A tryptophan side chain, broad and aromatic, lies along one helix of this site on a superoxide dismutase from Bacillota, among other aromatic and charged residues. The binder is a helical miniprotein of 75 residues. All structures and outcomes here are computed, and no experiment has confirmed them.

Target sequence: MMAKARKSGDFELIKHWEREAAFNGAGHYLHTIFWDIMGPKGGGKPKGEIEKQIHRDFGGFEAFKKHFSHAAEKVEGGGWAILVWSPRSHRLEILQAEKHQNLSQWDVIPLLVLDVWEHAYYLKYHNDRKRYIHAWWNVVRWSAVNHRYLKARKLRWKPY

Starting binder: MSKLERFLESFDGDEADPAEIIFAVMAYALLAETGLSPSDPRFRRGIQMAINMWRERGYDDLADAIEEELNEALN

Predicted complex (target, then binder):
């Protein structure tokens, strides 16, 4: 009985996230990753196998960070910047996804995601998406990103 | 203007500690996604749902830090 009363208080926000998953498939999934890869002890540089792969695919963390930050800045409207692993190509790629895009397209696996909503009226006074992105790098949990990468790279895409 | 609204309007990621950054990022994303005002009580419940998710997954440090910031912003 008490569990029902508590759950009813959260219905509208749960319904919103369920609606995003039902219509987009990717919205709820991406938010789950987004929350999972942030932490108060985050920041710094990647470590472990993800660091080596970033070096191989982008030339190093600073080059990757610049590329990813630029991709996030350039998302039109609301959407996402996403670091993915591609089992088919065996490489990391940076993608942009709009709010309504379905990330289950093809065979990429999100590792690091950043929600970049154009309409953040509270960000307006601090002038912009760039400051938001800059601050976010300080809370990225690279251990979580590496764990996702290690699981993702076990997937093999069979040639047909 | 509520304490939460003042926090969000004055937020400076270059001067904020990590817990403030995470809370600001979550708050901005949640408000933009849902269209809720910062003063809507459903905002607190939405952040609490994310906190509960992290605890269920064993990310207690993250959950504790965000819960503390949420409570400071709304109380």
């Amino acid at each position: 009985m008490m569990a029902k009363a508590r759950k009813s208080g959260d219905f509208e926000l749960i319904k919103h996230w369920e609606r995003e998953a039902a219509f987009n498939g990717a919205g709820h999934y991406l938010h789950t990753i987004f929350w999972d890869i942030m932490g108060p002890k985050g920041g710094g540089k990647p470590k472990g196998e993800i660091e080596k792969q970033i070096h191989r695919d982008f030339g190093g963390f600073e080059a990757f960070k610049k590329h990813f930050s630029h991709a996030a800045e350039k998302v039109e409207g609301g959407g996402w910047a996403i670091l993915v692993w591609s089992p088919r190509s065996h490489r990391l790629e940076i993608l942009q996804a709009e709010k309504h895009q379905n990330l289950s397209q093809w065979d990429v696996i999100p590792l690091l995601v950043l929600d970049v909503w154009e309409h953040a009226y509270y960000l307006k006074y601090h002038n912009d998406r760039k400051r938001y992105i800059h601050a976010w790098w300080n809370v990225v949990r690279w251990s979580a990103v590496n764990h996702r990468y290690l699981k993702a790279r076990k997937l093999r895409w069979k040639p047909y | 203007m509520s304490k939460l609204e003042r926090f969000l309007e004055s937020f400076d990621g270059d001067e904020a500690d990590p817990a403030e950054i995470i809370f600001a990022v979550m708050a901005y994303a949640l408000l933009a996604e849902t269209g809720l005002s910062p003063s809507d009580p459903r905002f607190r419940r939405g952040i609490q749902m994310a906190i509960n998710m992290w605890r269920e997954r064993g990310y207690d440090d993250l959950a504790d830090a965000i819960e503390e910031e949420l409570n400071e912003a709304l109380n």

Each trial makes one edit to the parent, the best design so far, and is judged against it.

Trial 1. V25, on the binder's second helix, packs against target F34, M38 and Y132. What does V25R do?

Prediction: The variant comes out behind, and the model cannot place it on the target with confidence. A long, charged side chain probably fits poorly among these largely nonpolar neighbors.

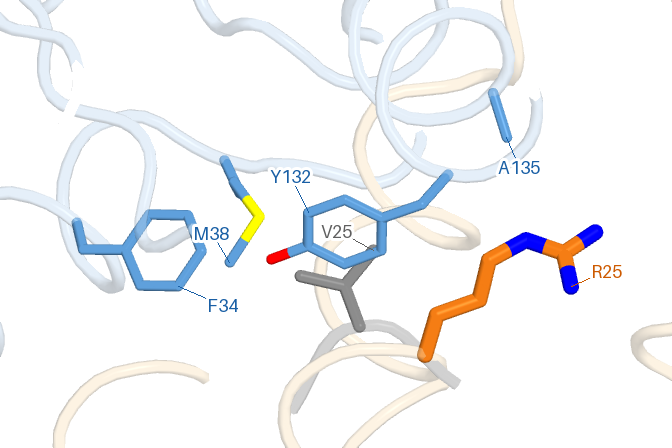
V25R laid onto the parent's pose by target F34, M38 and Y132, with the old side chain gray, the new one orange and target residues blue. Here and below, any dashes link polar atoms that lie close in one sampled model; the text counts only contacts that most of the models share.

Trial 2. W54, on the binder's third helix, rests against target W35. How does W54H compare?

Prediction: It comes out ahead and becomes the parent. H54 only grazes target W35 and M38. The pose shifts, bringing binder A29 onto target D115 and taking binder M49 off target W17. The gain may owe more to this repositioning than to the histidine's own contacts.

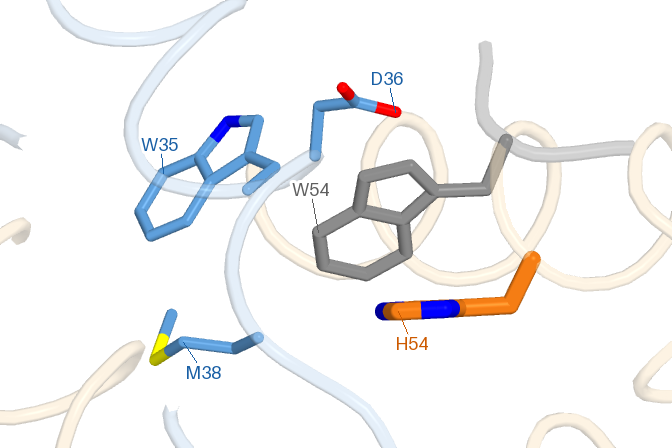
W54H near target W35, D36 and M38.

Trial 3. Binder Y28, in the second helix, packs on target Y132. What follows from Y28R?

Prediction: Predicted binding is stronger, so R28 is carried forward. The arginine still lies against Y132, though close to the like charge of target R129. As the pose shifts, binder E9 gains a backbone hydrogen bond with target R131, and binder M53 meets target T32. These additions, with the packing preserved, may outweigh the repulsion.

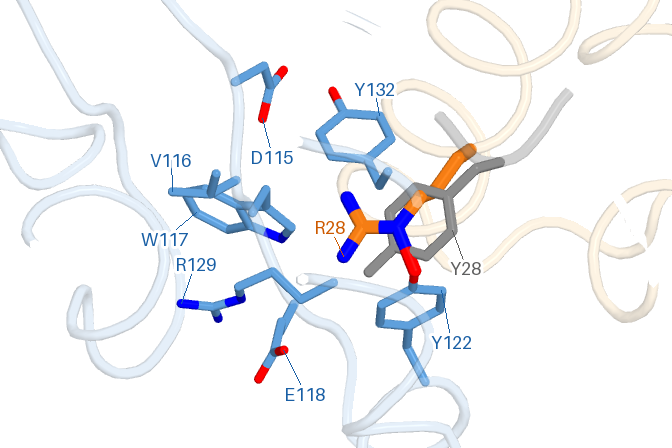
Y28R among target E118, Y122, R129 and Y132.

Trial 4. Next along the binder's helix, A29 touches target D115. What happens with A29G?

Prediction: The variant falls far behind. G29 has no steady target contact, and in the shifted pose binder E33 also leaves D115. Binder R28 trades its closeness to target R129 for a salt bridge with target D128, but that does not make up the loss. Glycine removes a packing methyl group and probably loosens the helix too.

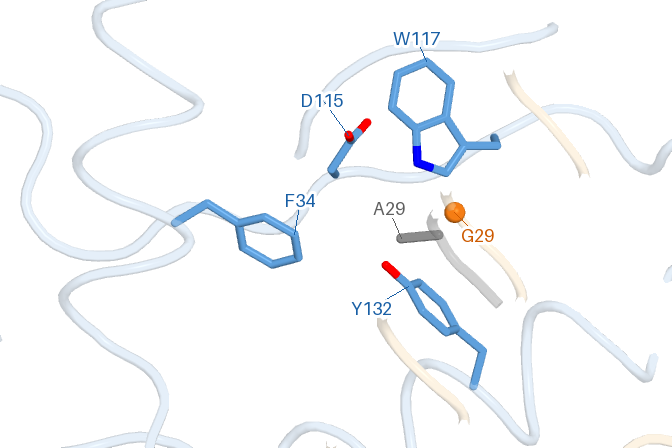
A29G near target F34, D115, W117 and Y132.

Trial 5. D14, in the loop before the binder's second helix, hydrogen-bonds to target H134. How does D14N fare?

Prediction: Predicted binding is much weaker. N14 keeps no lasting contact and the pose moves, separating binder E9 from target R131 and binder V25 from target W136, although new salt bridges form elsewhere. Asparagine is nearly the same shape as aspartate, which suggests that the charged carboxylate holds this loop to the histidine.

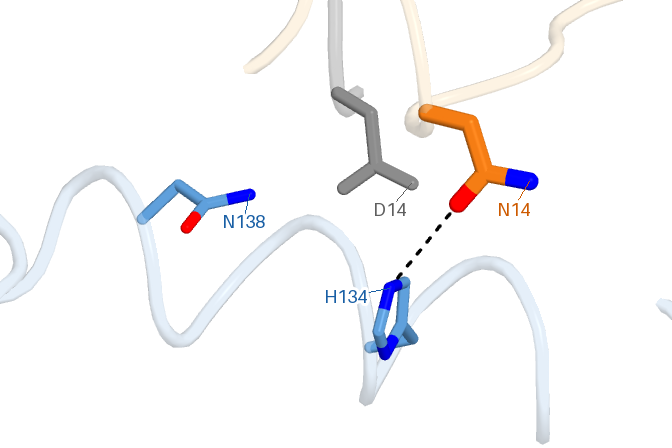
D14N beside target H134 and N138.

Trial 6. R57, on the binder's third helix, forms a salt bridge with target D36 and lies near the positive R141. What is the effect of R57W?

Prediction: This design ends up far behind the parent. The binder takes a different pose, with W57 against target M38, G39 and P40. The salt bridge probably helps position the third helix, and the new nonpolar packing does not replace it.

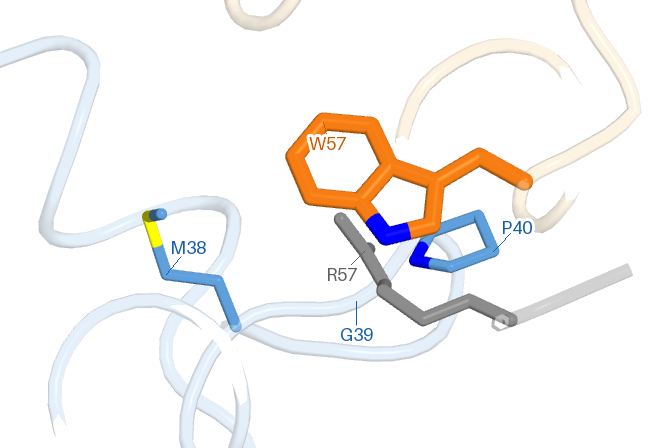
R57W by target M38, G39 and P40, with the old binder laid onto the new pose.

Trial 7. E33, in the binder's second helix, hydrogen-bonds to target H31 and packs on H31, W117 and the similarly charged D115. Where does E33S leave the design?

Prediction: It comes out far behind. S33 touches only W117. Serine removes the repulsion with D115 but seems too short to reach H31, and that bond appears to be worth more than the relief.

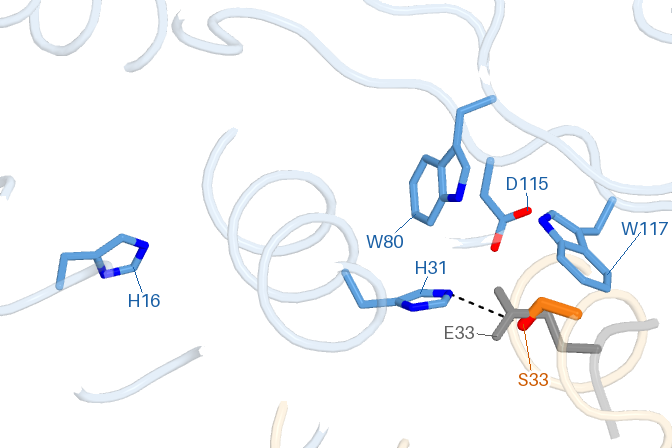
E33S among target H31, D115 and W117.

Trial 8. Binder V25 now sits against target F34, M38, Y132 and W136. What does V25A change?

Prediction: Predicted binding is far weaker, and no reliable pose emerges. Alanine is nonpolar and suits a helix, so the likely problem is size: it leaves unfilled the space that valine's branches occupy.

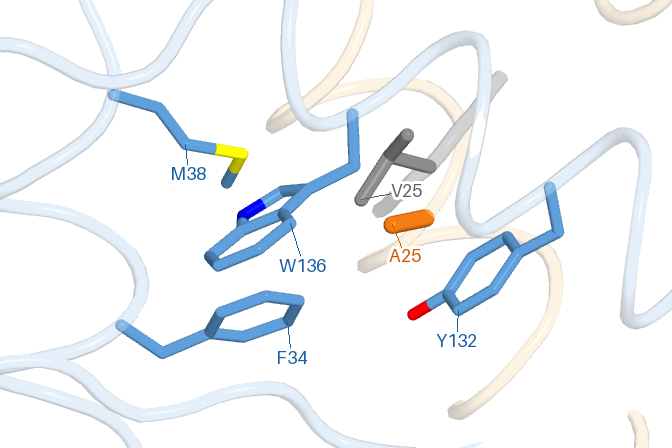
V25A laid onto the parent's pose by target F34, M38, Y132 and W136.

Trial 9. F11, in a binder loop, packs on target A135. How does F11W turn out?

Prediction: The edit puts the design behind. W11 still packs on A135, so the larger ring finds no new partner. Elsewhere, binder Y59 loses its hydrogen bond and packing with target R141, but the contacts do not show how the edit leads to that.

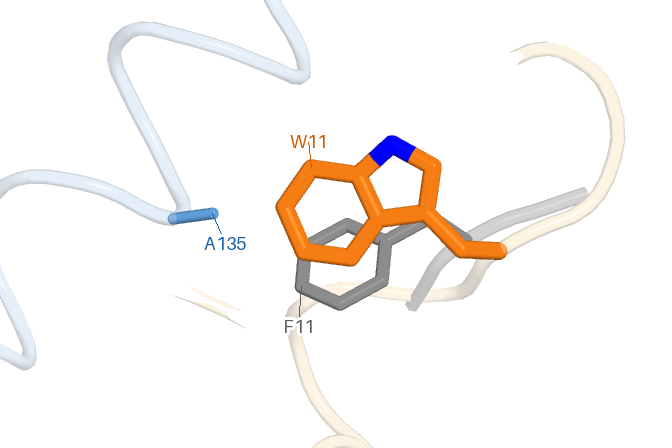
F11W beside target A135.

Trial 10. Binder E33 remains hydrogen-bonded to target H31, next to D115 and W117. What about E33H?

Prediction: Predicted binding is much weaker. H33 packs on target H31, H100 and W117 but makes no hydrogen bond to H31. Serine and histidine both lose that bond, suggesting that this position needs glutamate's reach and accepting oxygens more than it needs bulk.

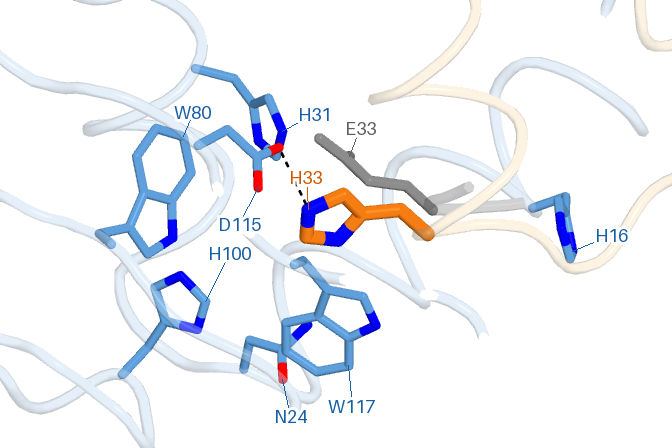
E33H among target H31, H100, D115 and W117.

Trial 11. S10, at the end of the binder's first helix, only brushes target R131. What comes of S10D?

Prediction: The variant trails the parent. D10 likewise makes only glancing contact with R131, and no salt bridge forms despite the opposite charges. The contacts leave the drop unexplained.

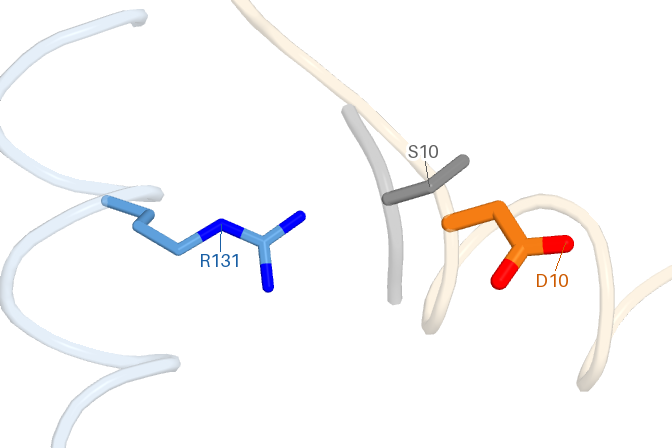
S10D near target R131.

Trial 12. I22, in the binder's second helix, packs on target M38, G39 and V139. How does I22L compare?

Prediction: Leucine comes out behind. It keeps those partners and adds target P40, while binder H54 settles against target W35. However, binder E33 stops packing on target H31 and D115, and binder Y59 leaves P40. The different branching may nudge the helix enough to disturb contacts further along it.

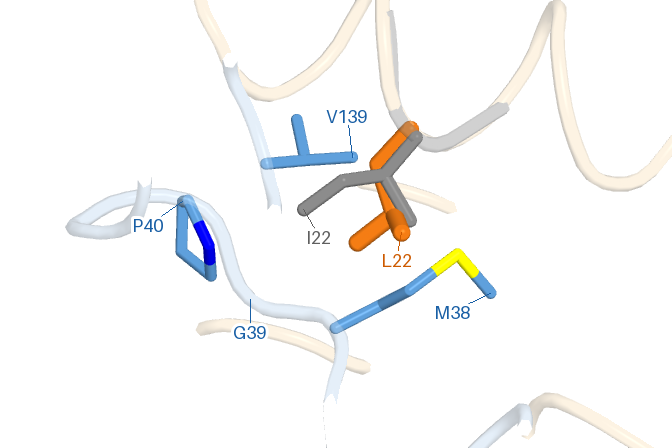
I22L against target M38, G39, P40 and V139.

Trial 13. Binder V25 is enclosed by target F34, M38, Y132 and W136. What does V25W do?

Prediction: Predicted binding is far weaker. The pose shifts, and W25 lies against target L114, W117 and Y132, keeping only Y132 of valine's partners. Binder I22 also comes off target M38. Taken with arginine and alanine, this points to a pocket suited to a nonpolar side chain of about valine's size.

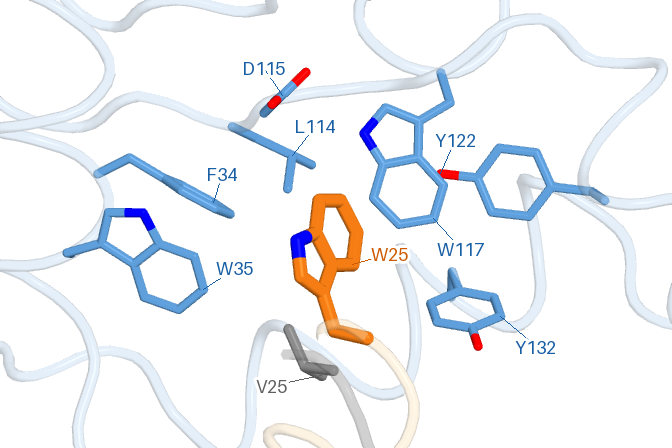
V25W among target F34, L114, W117 and Y132.

Trial 14. R42, on the binder's third helix, packs on target L13. What results from R42L?

Prediction: The design falls behind. L42 holds no steady contact with the target, and binder E33 no longer packs on target D115. Leucine might seem a natural partner for L13, but it probably lacks the length to reach it.

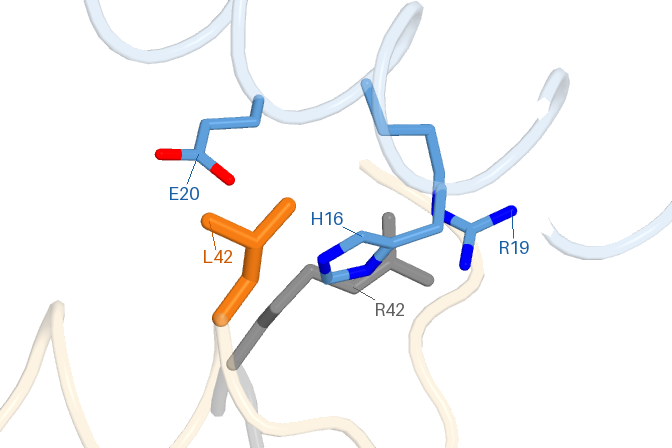
R42L near target H16, R19 and E20, with the old binder laid onto the new pose.

Trial 15. A32, in the binder's second helix, packs on target W117 and E118 and has a backbone hydrogen bond with W117. How does A32F fare?

Prediction: Predicted binding is stronger, and F32 joins R28 and H54 in the parent. It packs on target E118 and Y122, and its backbone hydrogen-bonds to that of target H119. Binder L36 gains a backbone hydrogen bond with Y122, although binder E33 stops packing on target H31 and binder Y59 leaves target P40. The ring probably covers aromatic surface that alanine cannot reach.

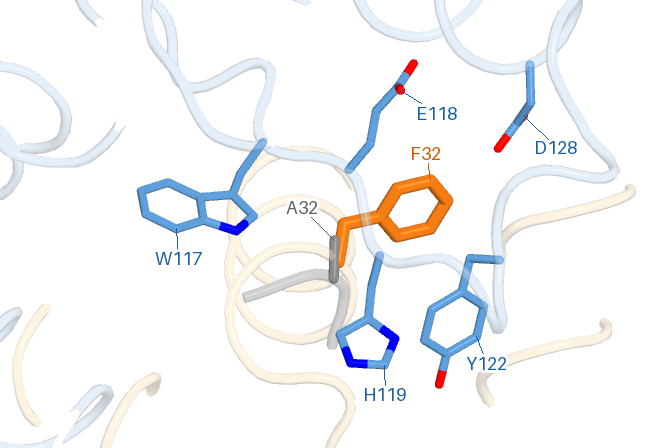
A32F by target W117, E118, H119 and Y122.

Trial 16. Binder H54 makes only faint contact with target W35 and M38. What happens with H54W, which restores the starting residue?

Prediction: Tryptophan comes out ahead and is kept. W54 packs on W35 and hydrogen-bonds to its backbone, while binder G13 loses a backbone hydrogen bond with target N138. The reversal of trial 2 suggests that context matters: with R28 and F32 present, the indole may be placed to make a bond it lacks in the starting design.

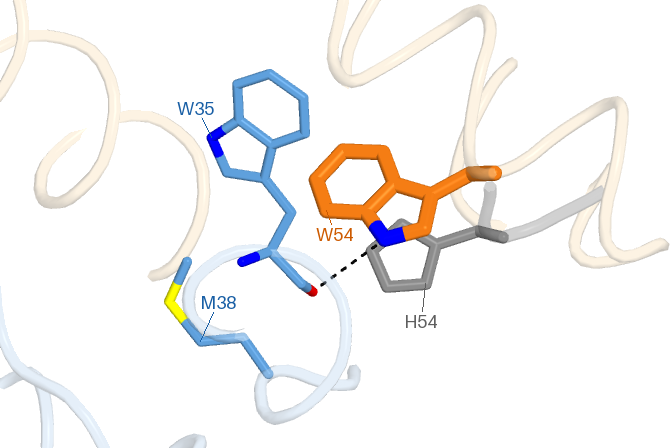
H54W beside target W35 and M38.

Trial 17. Y59, in the loop after the binder's third helix, hydrogen-bonds to target R141. What is the effect of Y59D?

Prediction: The two designs come out about level, and the parent stays. D59 has no persistent target contact, so its charge yields no salt bridge with R141. The tyrosine's hydrogen bond appears to contribute little in this parent.

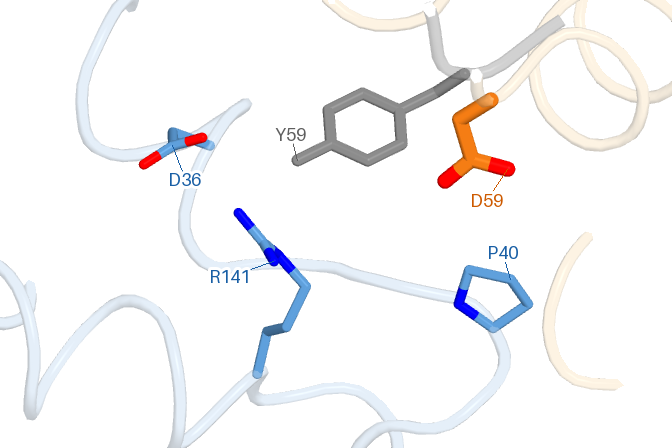
Y59D near target D36, P40 and R141.

Trial 18. Binder W54 packs on target W35 and bonds to its backbone. How does W54I turn out?

Prediction: It lands far behind, with no dependable pose. Isoleucine has neither a flat ring nor a hydrogen-bond donor in its side chain. Tryptophan and histidine have both, so nonpolar bulk alone is probably not enough here.

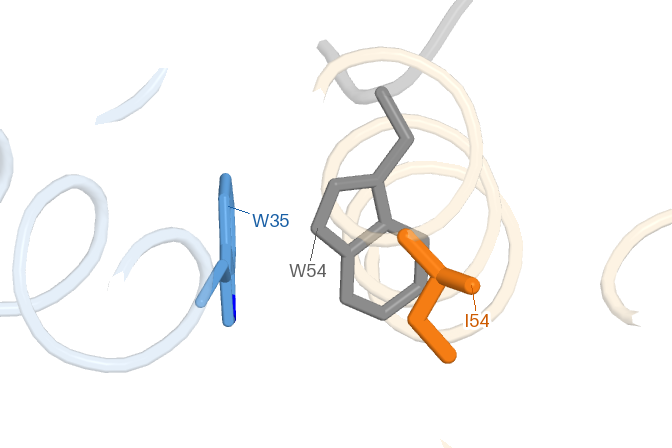
W54I laid onto the parent's pose beside target W35.

The best design is the one from trial 16. It differs from the start by Y28R/A32F, since position 54 has returned to tryptophan. Its predicted binding is far stronger than that of the start, and its interface is modelled with confidence. Binder R28 now forms salt bridges with target E118 and D128.

Final binder: MSKLERFLESFDGDEADPAEIIFAVMARALLFETGLSPSDPRFRRGIQMAINMWRERGYDDLADAIEEELNEALN

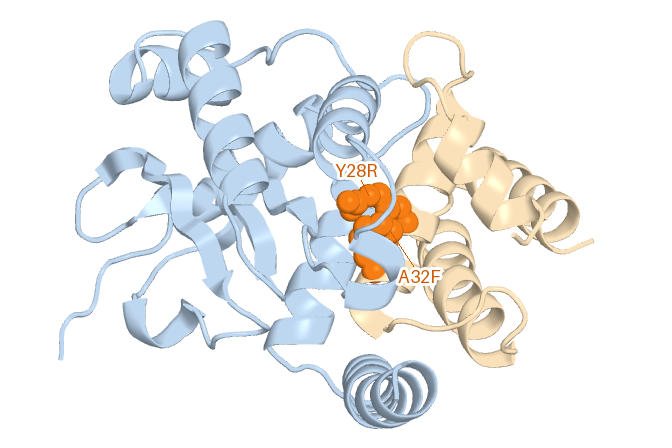
The final complex, with the target pale blue, the binder pale orange and the side chains that differ from the start as orange spheres.

For this target, the predictions favor a binder whose second helix carries the core of the interface with closely fitted side chains. Position 25 prefers valine against target F34, M38, Y132 and W136, with isoleucine at 22 and alanine at 29 on either side. Larger residues suit the neighboring surface: arginine at 28, by target Y132, E118 and D128, and phenylalanine at 32, against target Y122.

The predictions also favor specific polar pairs: binder D14 with target H134, binder E33 with target H31, and binder R57 with target D36. Once R28 and F32 are in place, position 54 does best with tryptophan against target W35. Phenylalanine at 11 and arginine at 42 are worth keeping, while position 59 tolerates aspartate.

The changes to avoid, by these predictions, are shrinking, enlarging or charging position 25, putting glycine at 29 or isoleucine at 54, and giving up those polar pairs for extra packing. Placing an acid near a target arginine, as at binder positions 10 and 59, brings no predicted gain when the two fail to pair.